The target is a periplasmic heavy metal sensor from Campylobacterota, possibly a single domain of the full protein. Its binding site is a largely helical surface, rich in basic and hydrophobic side chains and bordered by loops. The binder is a nanobody of 124 residues. All structures here are computed, and every change in binding is a prediction rather than a measurement.

Target sequence: MLKKSKYLLSAALLGLLVSFTPASQLEAAPMKKGSKPFLIQNPNLPHLTMLVKKMWDSKELALTPKQKKELLQVRKQTLSSVMGLKKKIMPLEQKIAKLSQQGVAPQELKSLVDKVASYKAQATMTHLQCIYDTKKILSKEQLRTLLHK

Starting nanobody: QVQLQESGGGLVQAGGSLRLSCAASEHTFSPYAVGWFRQAPGKEREFVAAIDWSSGSTYYADSVKGRFTISRDNAKRTQYLQMSSLKPEDTAVYYCAADFLGGTLTKPELVDYWGQGTQVTVSS

Numbering runs sequentially along each chain and follows no antibody scheme. Initially, the nanobody's CDR3 lies across the target's K53, W56, D57, R75, L79 and M83, while CDR1 reaches the helix from M83 to M90 and, with CDR2, the loop around K33. Each variant is built on the running best and compared with it.

## Variant 1: D99M and L110P

Both substitutions fall in CDR3. D99 forms salt bridges with the target's K53 and R75, while L110 rests against K53 and W56 and hydrogen-bonds to K53 through its backbone. With D99M and L110P in place, predicted binding falls sharply, and no reliable complex emerges. Methionine removes a charge and proline constrains the backbone, so either could be responsible. The starting design remains the running best.

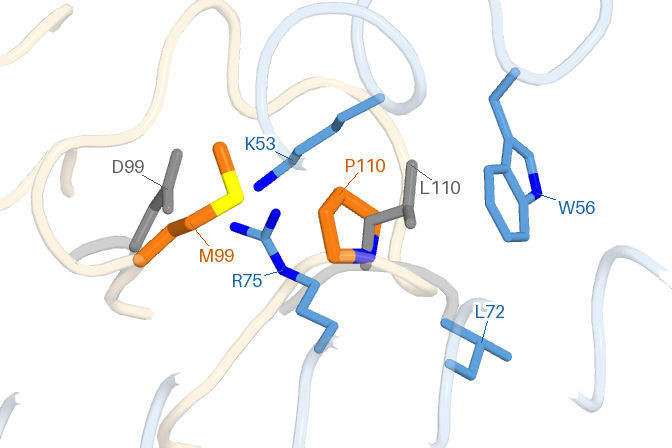
D99M and L110P laid onto the earlier pose near K53, W56 and R75, with old side chains gray, new ones orange and target residues blue. Throughout, dashed lines are the polar contacts of just the one model drawn; the discussion ignores those that don't recur across predictions.

## Variant 2: Y113T

Y113, at the end of CDR3, lies against the target's L79 and M83. Under Y113T, computed affinity holds about steady. The threonine only grazes M83, the binder's F100 picks up L79, and its F29 loses M90. F100 may compensate for the missing ring, which appears dispensable. The substitution is not retained.

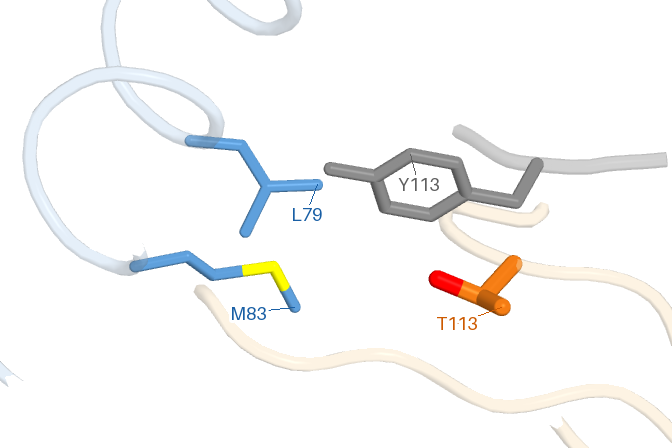
Y113T beside the target's L79 and M83.

## Variant 3: T104S

T104 in CDR3 makes only glancing contact with the target's K53 and K54. T104S likely makes the nanobody a tighter binder than the running best. The serine hydrogen-bonds to K53 through its backbone, perhaps because shedding threonine's methyl group lets the loop settle closer. This variant becomes the running best.

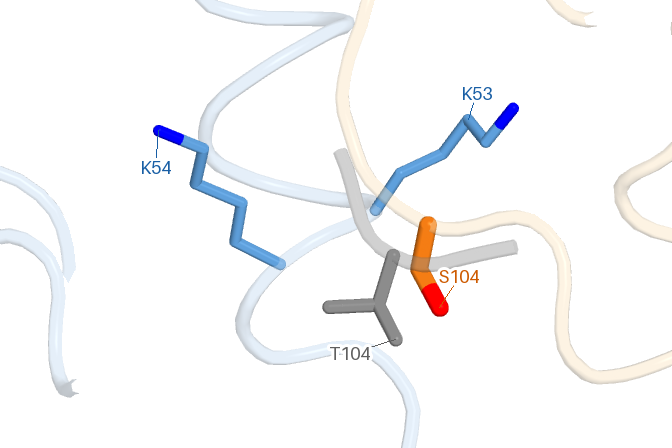
T104S beside the target's K53 and K54.

## Variant 4: S104Y and E109L

In CDR3, S104 makes its backbone hydrogen bond to the target's K53, and E109 hydrogen-bonds to W56. Predicted affinity for this pair is severely compromised, and the binder has no dependable placement. Tyrosine may be too large where serine fits, and leucine cannot replace glutamate's polar contact, but their effects cannot be separated. Both are discarded.

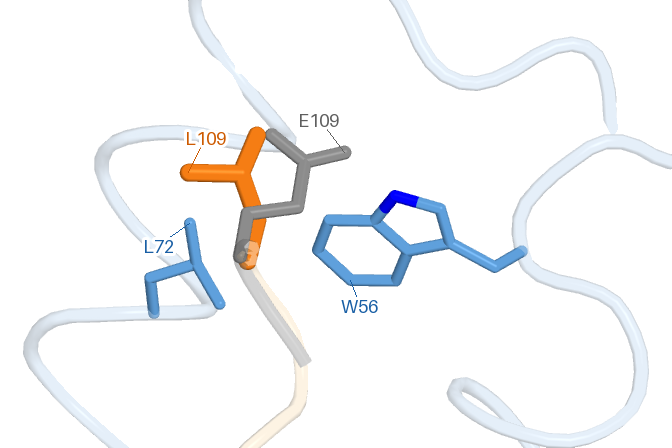
E109L near the target's W56 and L72.

## Variant 5: F29L and D99Y

F29 in CDR1 sits against the target's M83, K86 and M90, and D99 pairs with K53 and R75. Should F29L and D99Y be adopted, the target is expected to be held far more weakly. The complex becomes too uncertain to assign contacts. Loss of the charge at 99 is again a plausible cause, though leucine also offers less packing surface than phenylalanine. Neither is kept.

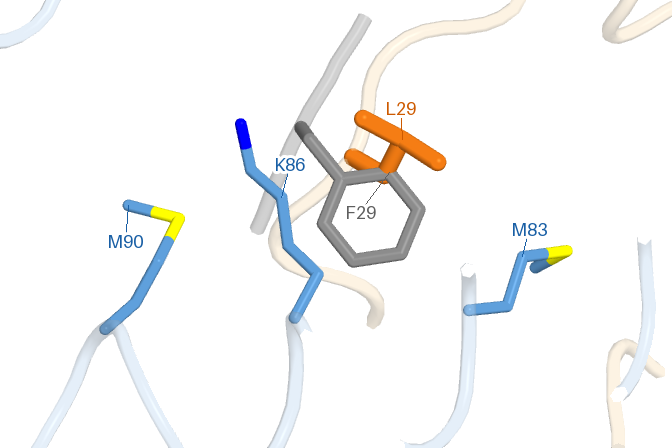
F29L near the target's M83, K86 and M90.

## Variant 6: D112S

D112 in CDR3 forms a salt bridge with the target's R75 and touches L79. With D112S in place, modelled binding drops steeply, leaving no credible arrangement of the chains. As the only substitution, it shows that this aspartate matters, probably because a neutral hydroxyl cannot balance the arginine's charge. D112 stays.

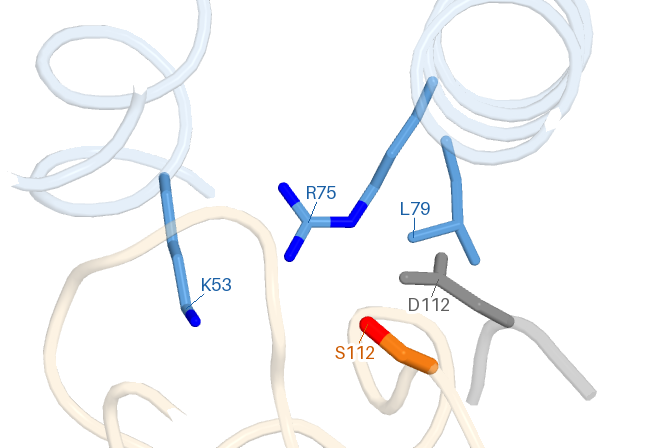
D112S near the target's K53, R75 and L79.

## Variant 7: L105I and K107R

Within CDR3, L105 has no persistent contact with the target, whereas K107 forms a salt bridge with its D57. Under these substitutions, predicted affinity is essentially unchanged. I105 likewise makes no lasting contact, and R107 preserves the bridge while also pressing against D57. Elsewhere, the binder's L101 gains contact with V82, and its E109 loses the hydrogen bond to W56. Either basic residue seems to serve at 107, and the running best stands.

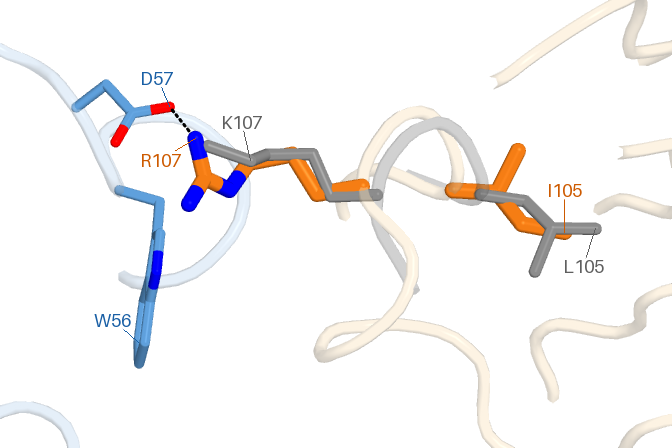
K107R and L105I, with the target's W56 and D57.

## Variant 8: D99F and D112E

These substitutions alter both CDR3 aspartates that pair with the target's R75; D99 also reaches K53, and D112 touches L79. Together they likely make a much looser binder, for which no trustworthy complex is obtained. Phenylalanine removes one charge and glutamate extends the other on a longer arm, and either could disrupt the pairing. The variant is set aside.

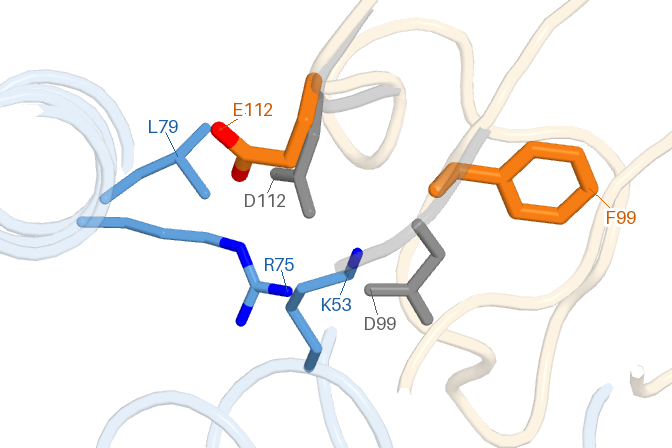
D99F and D112E laid onto the earlier pose near the target's K53, R75 and L79.

## Variant 9: T28N and F100Y

T28 in CDR1 only brushes the target's M90, while F100 in CDR3 rests on M83. Computed affinity for the combination is badly compromised, and the binding geometry is unresolved. Both substitutions add polarity near methionines, which may be unfavorable, but neither is tested alone. They are not carried forward.

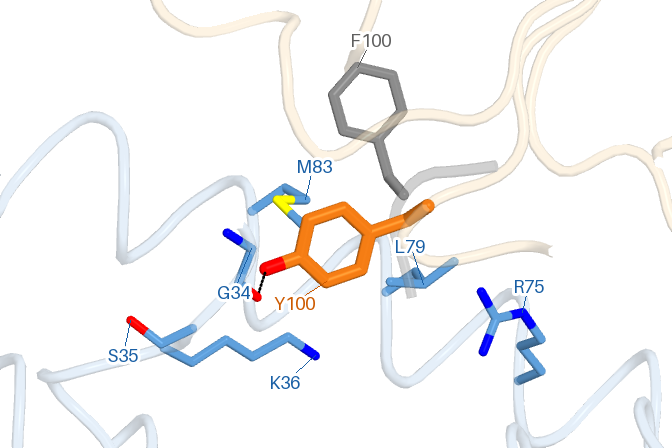
F100Y with the target's G34, S35, K36, R75, L79 and M83.

## Variant 10: T28I and G103D

T28 lies at the edge of the target's M90, and G103 in CDR3 lightly touches M50, K53 and K54. Should T28I and G103D be adopted, the predicted hold on the target is far weaker, with no convincing bound structure. Aspartate might seem suited to the nearby lysines, but the loop may need glycine's small size or flexibility. A branched isoleucine at 28 could also contribute. Both are dropped.

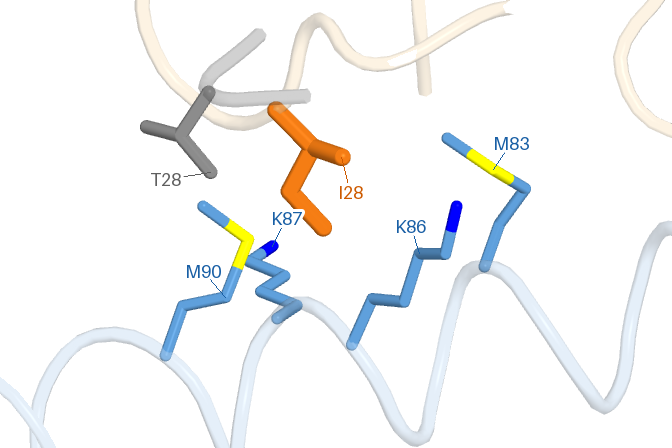
T28I near the target's M83, K86, K87 and M90.

## Variant 11: G103A and Y113F

G103 skims the target's M50, K53 and K54, and Y113 covers L79 and M83. With G103A and Y113F in place, predicted binding falls greatly, and no placement is reliable. Position 113 has already tolerated a more drastic change, and both variants replacing G103 fare poorly. Suspicion therefore falls on the alanine, although it is not isolated. The running best is unchanged.

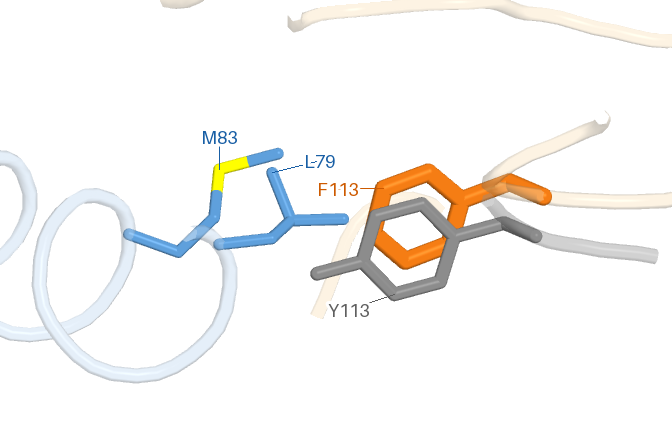
Y113F beside the target's L79 and M83.

## Variant 12: D99E and T106V

D99 bridges the target's K53 and R75, while T106, also in CDR3, has no regular partner on the target. Under D99E and T106V, modelled affinity goes down markedly, and the complex is poorly defined. Since glutamate keeps the charge, side-chain length may matter at 99, though valine could instead disturb the loop's shape. Neither is adopted.

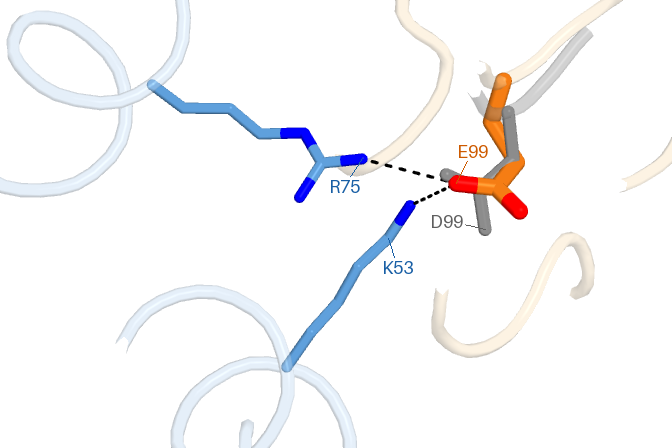
D99E near the target's K53 and R75.

## Variant 13: D99N

Here D99, the partner of the target's K53 and R75, is changed alone. D99N likely makes the nanobody a far looser binder, again without a dependable bound structure. Asparagine has nearly the same shape as aspartate but no charge, which points to the salt bridges as essential. Taken with the other replacements, this suggests that the position needs a short acidic side chain. D99 is retained.

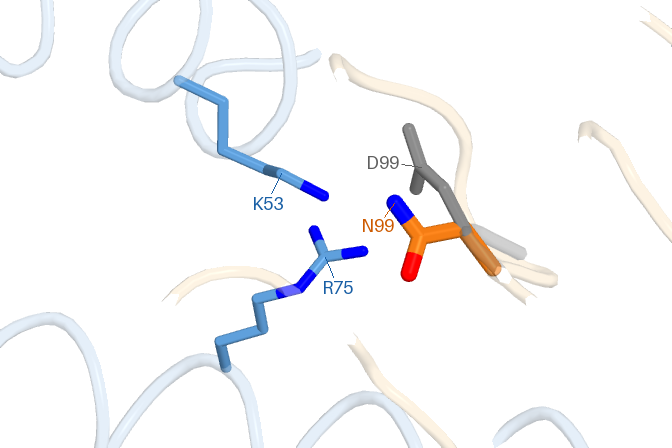
D99N near the target's K53 and R75.

## Variant 14: T28Y and A33L

In CDR1, T28 has marginal contact with the target's M90, and A33 has no consistent contact. Predicted affinity for this pair is improved. Y28 lies against M90 and P91, the binder's F29 gives up M90, and L33 makes no lasting contact. A broad ring may cover this hydrophobic patch in a way that asparagine and isoleucine cannot, but L33 could also help by reshaping the loop. Both enter the running best.

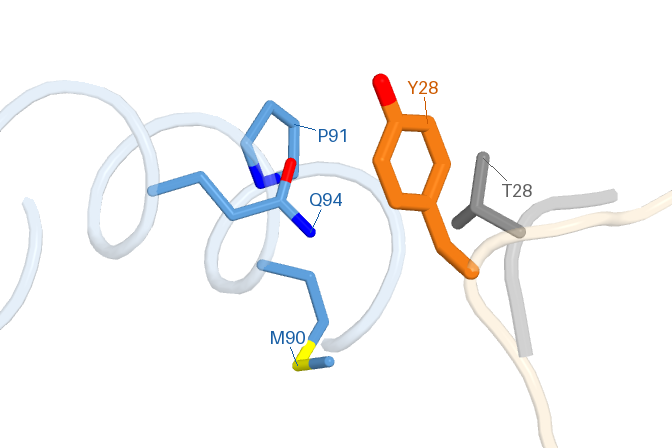
T28Y near the target's M90, P91 and Q94.

## Variant 15: F100W and D112E

In CDR3, F100 contacts the target's M83, and D112 pairs with R75 beside L79. Should F100W and D112E be adopted, the target is predicted to be held much more weakly. No credible complex is found. Tryptophan may crowd the helix, or the longer glutamate may misplace its charge; earlier changes at both positions also accompanied large losses. The pair is rejected.

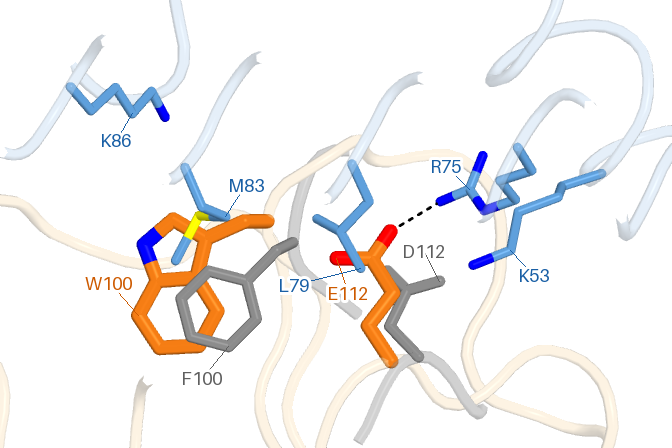
F100W and D112E near the target's K53, R75, L79, M83 and K86.

## Variant 16: S54P and Y59R

In CDR2, S54 now only grazes the target's K33, and Y59 has no stable contact. With S54P and Y59R in place, predicted binding rises. Neither new residue touches the target consistently, so their own contacts do not explain the gain. The binder shifts, however, and in CDR1 Y28 gains M83, S30 hydrogen-bonds to K86, and Y32 hydrogen-bonds to the backbone of S35. The effect is probably indirect and cannot be assigned to either substitution. Both are kept.

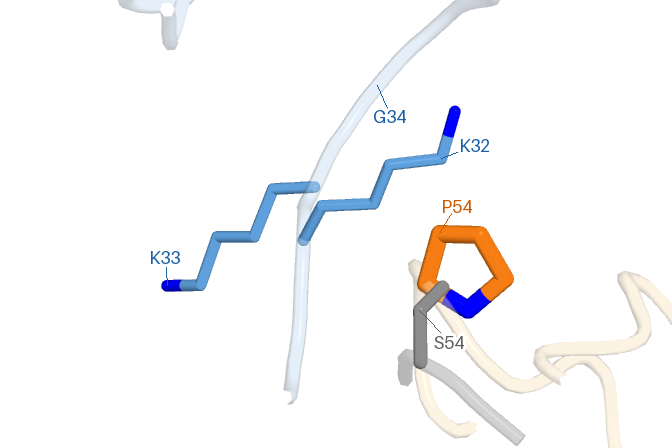
S54P near the target's K32, K33 and G34.

## The resulting design

The best design overall is variant 16, which carries T28Y, A33L, S54P, Y59R and T104S. It is predicted to bind far better than the starting nanobody, although its modelled interface is only moderately certain.

Final nanobody: QVQLQESGGGLVQAGGSLRLSCAASEHYFSPYLVGWFRQAPGKEREFVAAIDWPSGSTRYADSVKGRFTISRDNAKRTQYLQMSSLKPEDTAVYYCAADFLGGSLTKPELVDYWGQGTQVTVSS

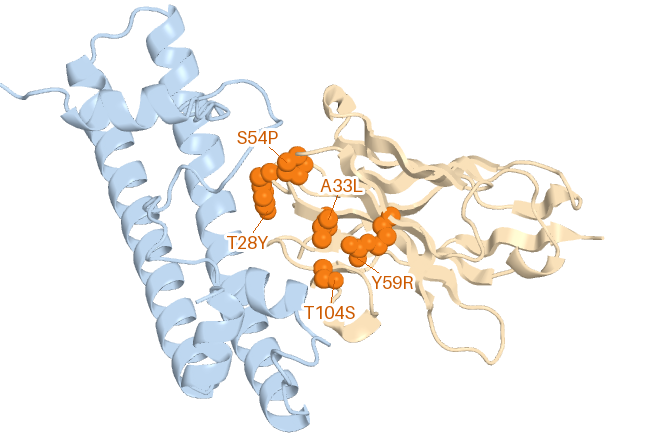
The final complex, with the target pale blue, the binder pale orange and side chains that differ from the start as orange spheres.

## What the predictions favor

Above all, the predictions favor aspartates at binder positions 99 and 112, facing the target's K53 and R75. A neutral replacement at either is enough to cause a large predicted loss, and glutamate, tried only alongside other substitutions, never succeeds.

Around these charges, the modelled interface rests on hydrophobic side chains. The binder's F100 and L101 cover the helix bearing L79, V82 and M83, its L110 meets W56, and its aromatic Y28 and F29 extend the contact from M83 toward M90. Position 113 is more forgiving and accepts threonine. At the margins, CDR1 hydrogen-bonds to the target's S35 and K86, and either lysine or arginine at binder position 107 pairs with D57.

The tip of CDR3 appears to favor small residues, with G102 bonding to the target's R75 through its backbone, glycine at 103 and serine at 104. The clearest thing to avoid is neutralizing either aspartate. On the weaker evidence of paired substitutions, the predictions also discourage lengthening those aspartates, enlarging F100, or adding bulk at 103 and 104.